Scientist: How does the starting design, a 71-residue minibinder, sit on its target, bacterial undecaprenyl-phosphate 4-deoxy-4-formamido-L-arabinose transferase?

Target sequence: MAKIRGKTGFLTTLYSINHFISTFASVQKLSIIIPVFNEQATIYDVLVKVNDVELVQGIQKEIIVVNDKSSDESAKEVERYLNEFPSNNVQFINHEVNKGKGGALHTGIKNATGEYTIIQDADLELDPNEYNIIIAPVLDQSADVVYGSRFLNQKMQGSKMGKAANAFLTNLSNVVFGTNITDMETCYKLVPTPIFQSLNLVEQRFGFEPEITAKLAKLKHLKWQEVPITYIPRTNEEGKKIGWKDGFRAIYCILKYGWFTSKKSSVNRGLGEYQTTK

Starting design: MSFAAFLRDVYRGERTREERRREAREVLEREPGVRRRVAYYASPLREFGIPDDDGDPEGRAFIERFRDAVL

Structure prediction before any mutation:
Amino acid sequence: MAKIRGKTGFLTTLYSINHFISTFASVQKLSIIIPVFNEQATIYDVLVKVNDVELVQGIQKEIIVVNDKSSDESAKEVERYLNEFPSNNVQFINHEVNKGKGGALHTGIKNATGEYTIIQDADLELDPNEYNIIIAPVLDQSADVVYGSRFLNQKMQGSKMGKAANAFLTNLSNVVFGTNITDMETCYKLVPTPIFQSLNLVEQRFGFEPEITAKLAKLKHLKWQEVPITYIPRTNEEGKKIGWKDGFRAIYCILKYGWFTSKKSSVNRGLGEYQTTK
Amino acid sequence: MSFAAFLRDVYRGERTREERRREAREVLEREPGVRRRVAYYASPLREFGIPDDDGDPEGRAFIERFRDAVL
């Protein structure tokens, strides 16, 4: 909080004004959660790209890499990055057992210390240079939560079946959650860190995306925005398929967390009582 | 949307298998959009059966009720 007190001297007054201005800006650090499971081919380059982003207004980056017990050389690639750039603000957490992408996100969110947290997949399909576009609505106070949408730009890339599946899940989630978004499955979810940490997140696999959105949507005072982001999918041969099992899991989770889970069980008491101080 | 309402009824599980199947048939005959979505998810259940559901019996039960309603 800026100190405007200090009625006794010029230096005290100037210090208080500068402190107030800095506190009023409200965002000094962005926490970036990077869940890693068998991404040896891309994780080093992702770390380089994320660290190279220069955020507006001098906002600092806190990068939290959570290795979810990879069986390939992912951990060695992260260590190679850390050895080459030892002064960068990167925390490396290794799970002792695989807990799923949701479990890795739970760990990263718990350790976040920035005012805002964003998720960054350990692949090259999304461009970290767009963090500045994503954070802009928070900085101008027009939004509390910002999703990067792959579907607000002109052409969507990816298979027609994959696009249709995403659109269906997002439309179902809008009906059930009472939201009006275009890309529920996006990894680029920018959320106030205390709010993210207050969500009672339990889904470890594909169901974590609808869970996050469902539980955020129960906080009716939050202002939402989507911004367009650039999406460059990997080649046709790999992880573009939402398996039919994952689709069923997503549907089940949308229903469960949207219609059949209360706000009280969705958000830990801290946020709900935060309004009264303490 | 009518498919969301269909899924809500499947989730609740309060009806008998026969009632769910009868009501599902009526919806599928009446609603081409619902029929297309149901076919998309029913096809792999017919071919591969109920998937393993990593220790979540409520999630598995939802899929079983969906199968029973439409297959």

Colleague: Every structure and outcome here comes from a model's predictions, with nothing measured in a lab. The binder covers a largely hydrophobic, helical surface. On its first helix, Phe3 meets target Phe168, Leu7 meets target Leu172, Ile251 and Leu255, and Tyr11 lies against target Tyr252, Leu255, Lys256 and Phe260. Its third helix spans target Phe168, Trp244 and Phe248, while its fourth rests on target Phe248, Ile251, Tyr252 and Leu255. In a binder loop, Asp53 and Asp56 form salt bridges with target Arg249.

Scientist: What happens with Tyr11 to Leu, Arg37 to Leu and Gly49 to Ile in the binder?

Colleague: Predicted binding is far weaker, with no reliable pose. The mutant gives up the broad Tyr11 ring, shortens a third-helix side chain touching target Phe168, and adds bulk to a loop grazing target Trp244. Any of these could matter. The starting design remains the incumbent.

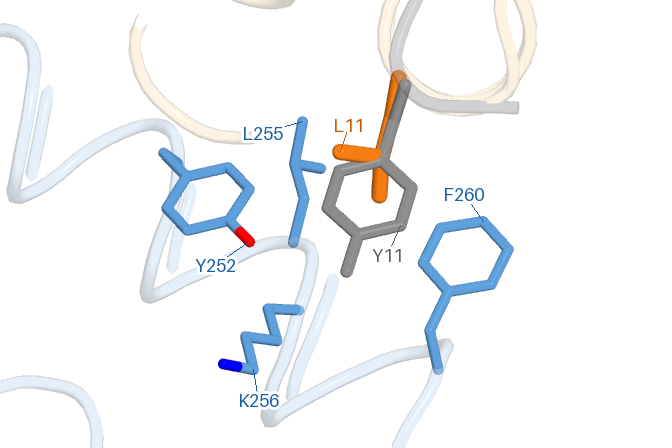
Binder Tyr11 to Leu, with the old side chain gray, the new one orange, and target Tyr252, Leu255, Lys256 and Phe260 blue. Dashes in these pictures mark polar contacts in a single prediction; the text goes by what most predictions agree on, which may be fewer bonds.

Scientist: And Phe3 to Gln?

Colleague: It is predicted to weaken binding greatly. Phe3 lies against target Phe168, whereas the mutant has no dependable placement. A polar amide probably substitutes poorly for contact between aromatic rings.

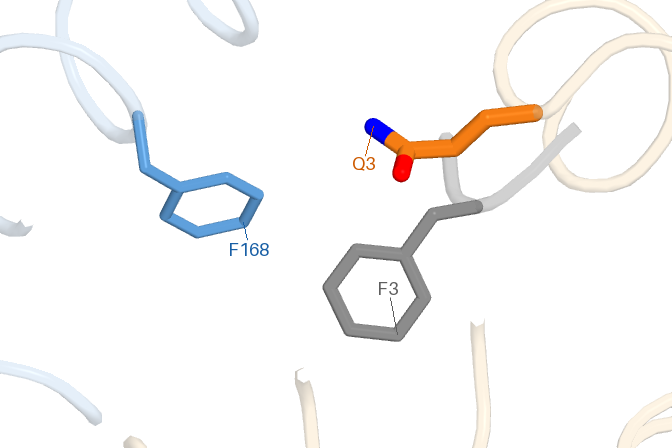
Binder Phe3 to Gln beside target Phe168.

Scientist: What about Pro51 to Ile with Glu58 to Ile?

Colleague: Predicted affinity decreases sharply. Loop residue Pro51 normally touches target Trp244 and Lys245, while Glu58, on the fourth helix, only brushes target Tyr252. Losing proline's rigidity might unsettle the loop, but the new pose is uncertain and the mutations cannot be separated.

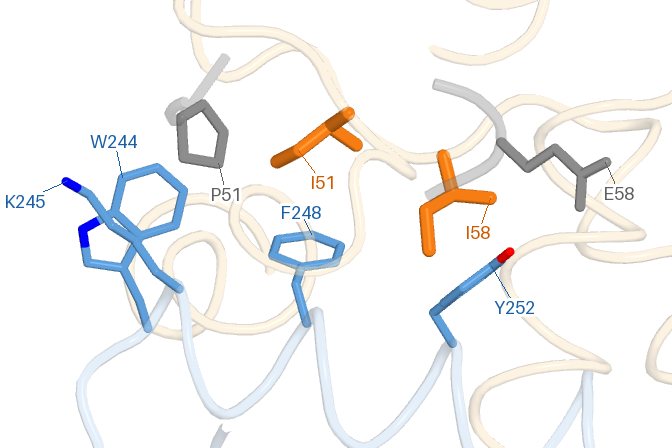
Binder Pro51 to Ile and Glu58 to Ile, with target Trp244, Lys245, Phe248 and Tyr252.

Scientist: How do Tyr40 to Leu and Glu58 to His fare?

Colleague: That mutant badly underperforms in silico and finds no convincing pose. In the incumbent, Tyr40 on the third helix hardly reaches target Met161, and Glu58 is similarly peripheral, so the contacts don't explain the loss.

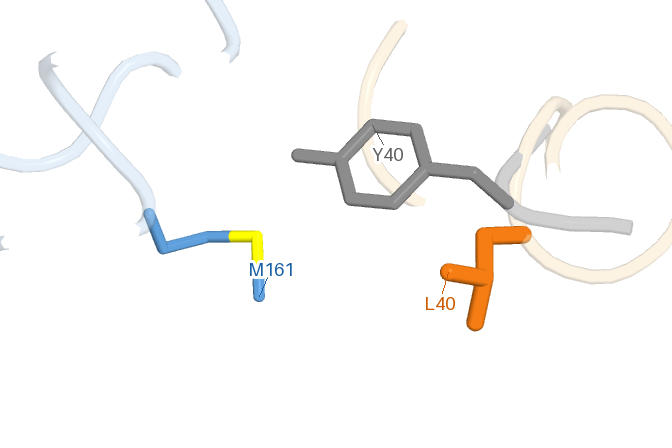
Binder Tyr40 to Leu near target Met161.

Scientist: Suppose we combine Arg8 to Leu, Glu58 to Leu and Phe62 to Ile?

Colleague: They are predicted to diminish binding severely, leaving the pose unresolved. Arg8 on the first helix lies along target Trp259 and Phe260, and Phe62 on the fourth covers target Ile251, Tyr252 and Leu255. Smaller replacements may not reach as well. Glu58 again changes alongside other residues, so its own role is unclear. We still hold the starting design.

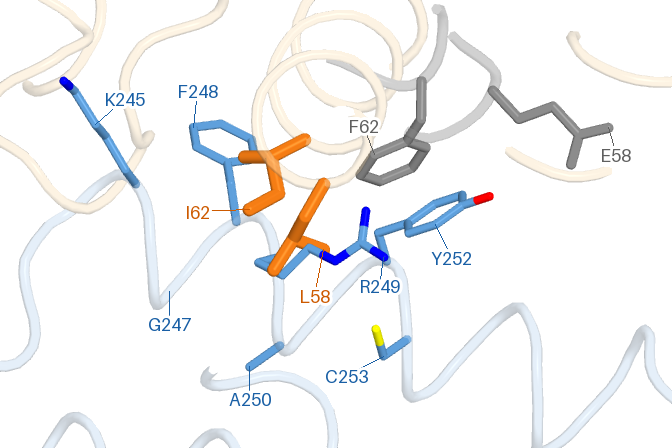
Binder Phe62 to Ile and Glu58 to Leu, with target residues including Phe248, Arg249 and Tyr252.

Scientist: What about Arg12 to Lys with Arg37 to Phe?

Colleague: Predicted affinity increases, and this mutant becomes the incumbent. Lys12, on the first helix, keeps arginine's contact with target Phe260. Where Arg37 meets just target Phe168, Phe37 also reaches Ala165, Leu169, Gly247, Phe248 and Ile251. The pose shifts, bringing binder Ala4 onto target Trp259 and binder Val34 onto target Phe168, while binder Tyr41 leaves target Phe168 and Ile251. A ring bridging hydrophobic helices plausibly helps, though neither mutation is tested alone.

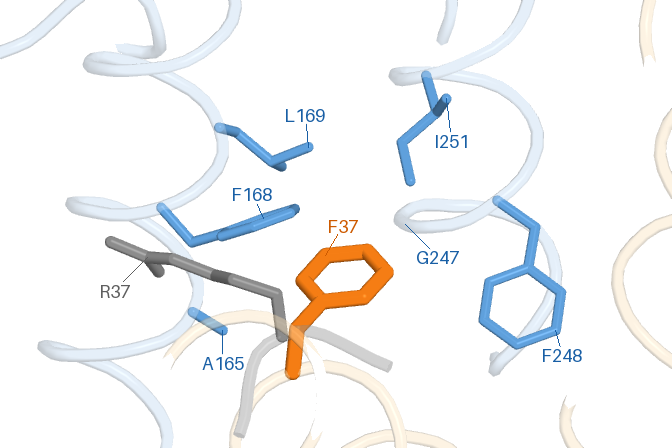
Binder Arg37 to Phe among target Ala165, Phe168, Leu169, Gly247, Phe248 and Ile251.

Scientist: On that incumbent, what does Tyr11 to Leu do by itself?

Colleague: Predicted binding is weaker, so Tyr11 stays. Leucine still touches target Tyr252 and Phe260 but loses Leu255 and Lys256. The position seems to need the reach of a large ring as well as hydrophobicity.

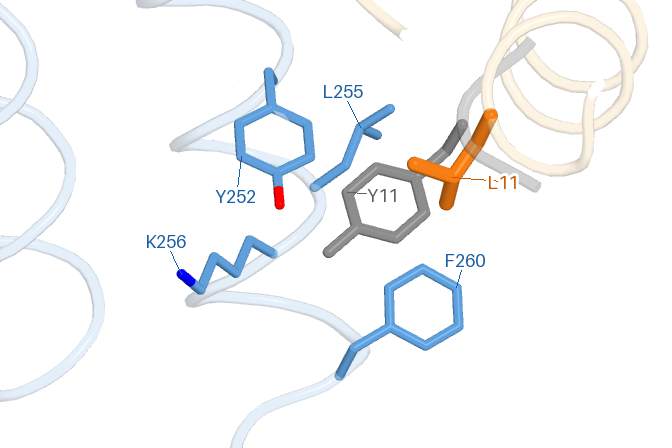
Binder Tyr11 to Leu beside target Tyr252, Leu255, Lys256 and Phe260.

Scientist: And Ile50 to Val?

Colleague: It underperforms in silico and is dropped. Neither side chain at this loop position holds a steady contact with the target. Other contacts rearrange: binder Val34 leaves target Phe168, for instance, and binder Tyr41 gains target Ala165. The effect may be indirect, through the loop's shape.

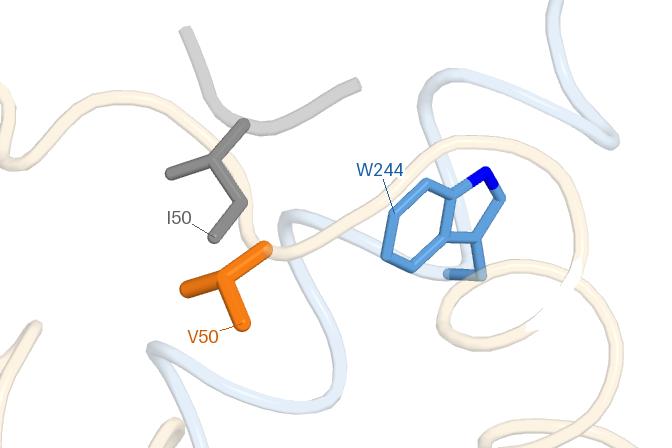
Binder Ile50 to Val, shown with target Trp244.

Scientist: What follows from Ala4 to Asp?

Colleague: Predicted affinity decreases steeply, and no trustworthy pose emerges. Ala4, on the first helix, sits against target Trp259. A carboxylate is costly to strip of water and probably suits that nonpolar contact poorly, so alanine stays.

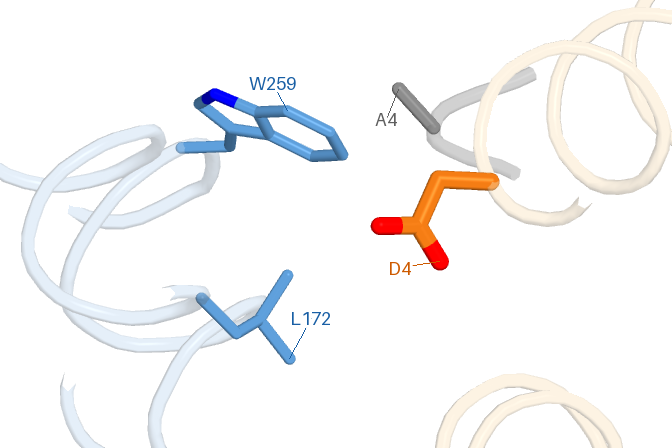
Binder Ala4 to Asp near target Leu172 and Trp259.

Scientist: How about Phe37 to Leu?

Colleague: It is predicted to weaken binding greatly, so the incumbent stands. Leu37 touches target Ala164, Ala165 and Phe168 but loses the ring's contacts with Leu169, Gly247, Phe248 and Ile251. A salt bridge from binder Asp54 to target Arg205 also disappears. Lost reach may matter in this setting, though that needn't make a ring essential in every design.

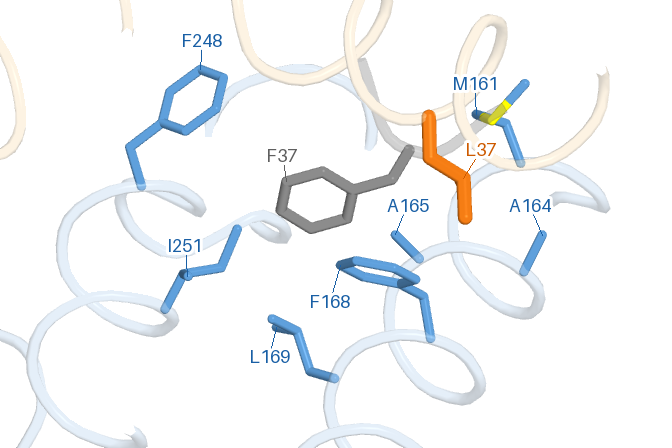
Binder Phe37 to Leu, with target residues including Ala164, Ala165, Phe168, Phe248 and Ile251.

Scientist: What do Leu7 to Tyr and Pro44 to Gly do together?

Colleague: Predicted binding is much weaker, with no clear docking arrangement, and neither is kept. Tyrosine could crowd the spot Leu7 fills among target Leu172, Ile251 and Leu255. Glycine removes the proline ring touching target Gly243 and Trp244, and could loosen the binder's third helix. Either might be responsible.

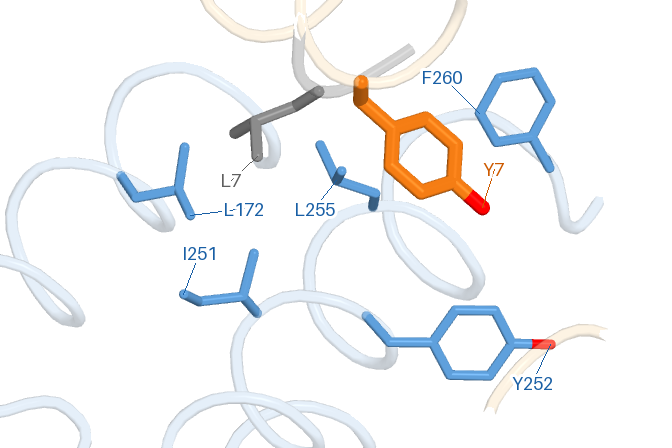
Binder Leu7 to Tyr among target Leu172, Ile251, Tyr252, Leu255 and Phe260.

Scientist: And Gly59 to Tyr?

Colleague: That is predicted to strengthen binding, and it joins the incumbent. Gly59, on the fourth helix, only skims target Arg249 and Tyr252. Tyr59 lies against target Phe248, Arg249 and Tyr252 and hydrogen-bonds to the Arg249 backbone, apparently filling unused space with a ring and a polar tip. Elsewhere, binder Glu58 gains a hydrogen bond to target Tyr252, while binder Ala4 leaves target Trp259.

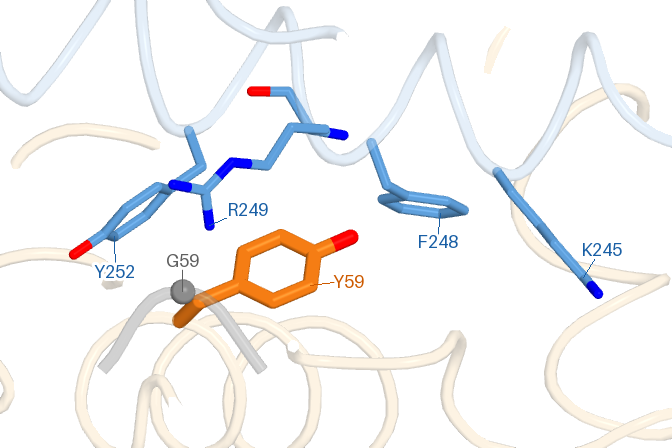
Binder Gly59 to Tyr beside target Lys245, Phe248, Arg249 and Tyr252.

Scientist: What about Tyr11 to His with Asp56 to Gly?

Colleague: Predicted affinity decreases, so both are set aside. His11 keeps target Tyr252, Leu255 and Phe260 but misses Lys256. Gly56 loses the salt bridge to target Arg249, which gains a hydrogen bond with the backbone of binder Gly55. The smaller ring, the missing charge or both could account for the drop.

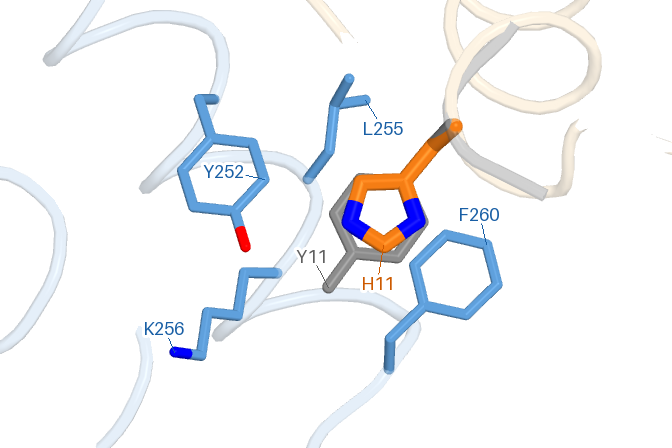
Binder Tyr11 to His with target Tyr252, Leu255, Lys256 and Phe260.

Scientist: How does a mutant with Tyr11 to Phe, Tyr41 to Asn and Phe66 to Ile compare?

Colleague: It underperforms in silico by a wide margin, leaving the incumbent unchanged. Phe11 preserves tyrosine's contacts. On the third helix, however, Asn41 keeps only target Phe248, losing Trp244 and Gly247, and on the fourth, Ile66 loses its hold on target Phe248. That suggests the lost rings at 41 and 66 matter, without isolating either.

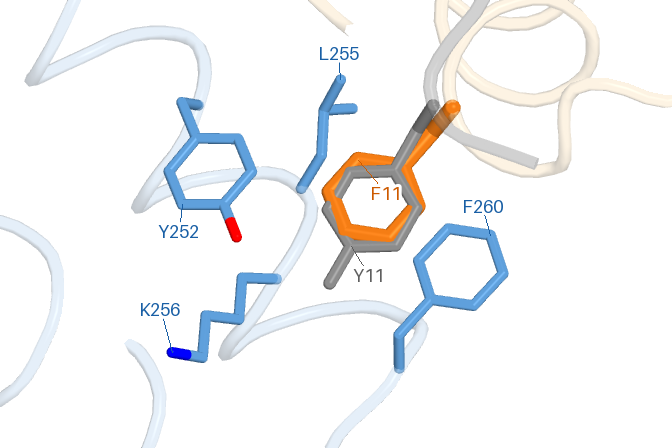
Binder Tyr11 to Phe with target Tyr252, Leu255, Lys256 and Phe260.

Scientist: And Ala24 to Leu, Phe37 to Gln and Pro44 to Ala?

Colleague: Together they are predicted to boost binding, and all are carried forward. Position 24, on the second helix, has no lasting target contact before or after. Gln37 keeps target Phe168 but loses Ile251, and Ala44 touches target Trp244 as proline does. Binder Tyr40 moves from target Met161 onto Trp244 and hydrogen-bonds to its backbone, while binder Glu58 loses its bond to target Tyr252. Alanine generally suits helices better than proline and might allow this adjustment, but no single mutation can take the credit.

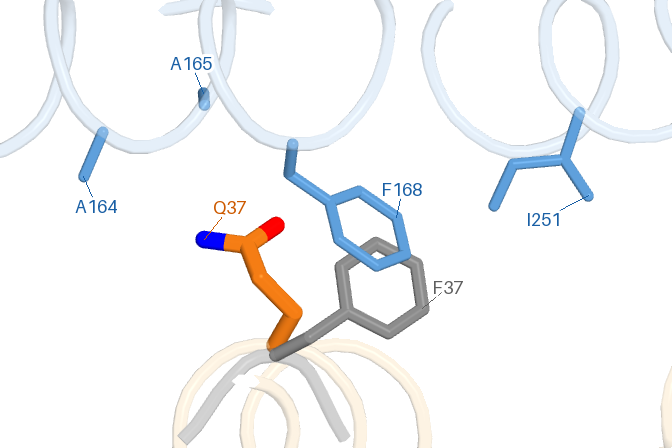
Binder Phe37 to Gln near target Ala164, Ala165, Phe168 and Ile251.

Scientist: Which design comes out best overall?

Colleague: This last mutant, whose predicted binding is far stronger than the starting design's, with a confidently modelled interface. It carries Arg12 to Lys, Ala24 to Leu, Arg37 to Gln, Pro44 to Ala and Gly59 to Tyr.

Final design: MSFAAFLRDVYKGERTREERRRELREVLEREPGVRRQVAYYASALREFGIPDDDGDPEYRAFIERFRDAVL

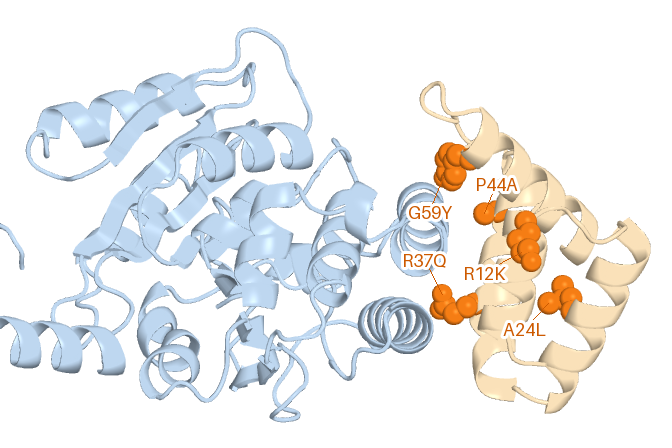
The final complex, with the target pale blue, the binder pale orange and side chains that differ from the start as orange spheres.

Scientist: So what does this target want from a binder?

Colleague: The predictions favor broad aromatic coverage of its hydrophobic helices. Single mutations support binder Phe3 against target Phe168, binder Tyr11 against target Tyr252, Leu255, Lys256 and Phe260, and binder Tyr59 against target Phe248, Arg249 and Tyr252, with its hydrogen bond to the backbone.

Combined mutations suggest, less firmly, keeping binder Leu7, Tyr41, Phe62 and Phe66 on the hydrophobic surface, Pro51 in the loop, and Asp56 paired with target Arg249. Binder position 37 depends on context: Phe is strongly favored over Leu, yet Gln serves alongside Leu24 and Ala44, with Tyr40 engaging target Trp244.

In the binder, the predictions argue against a polar amide at 3, a negative charge at 4, a shorter aliphatic side chain at 11, and trimming Ile50, even though it has no steady target contact.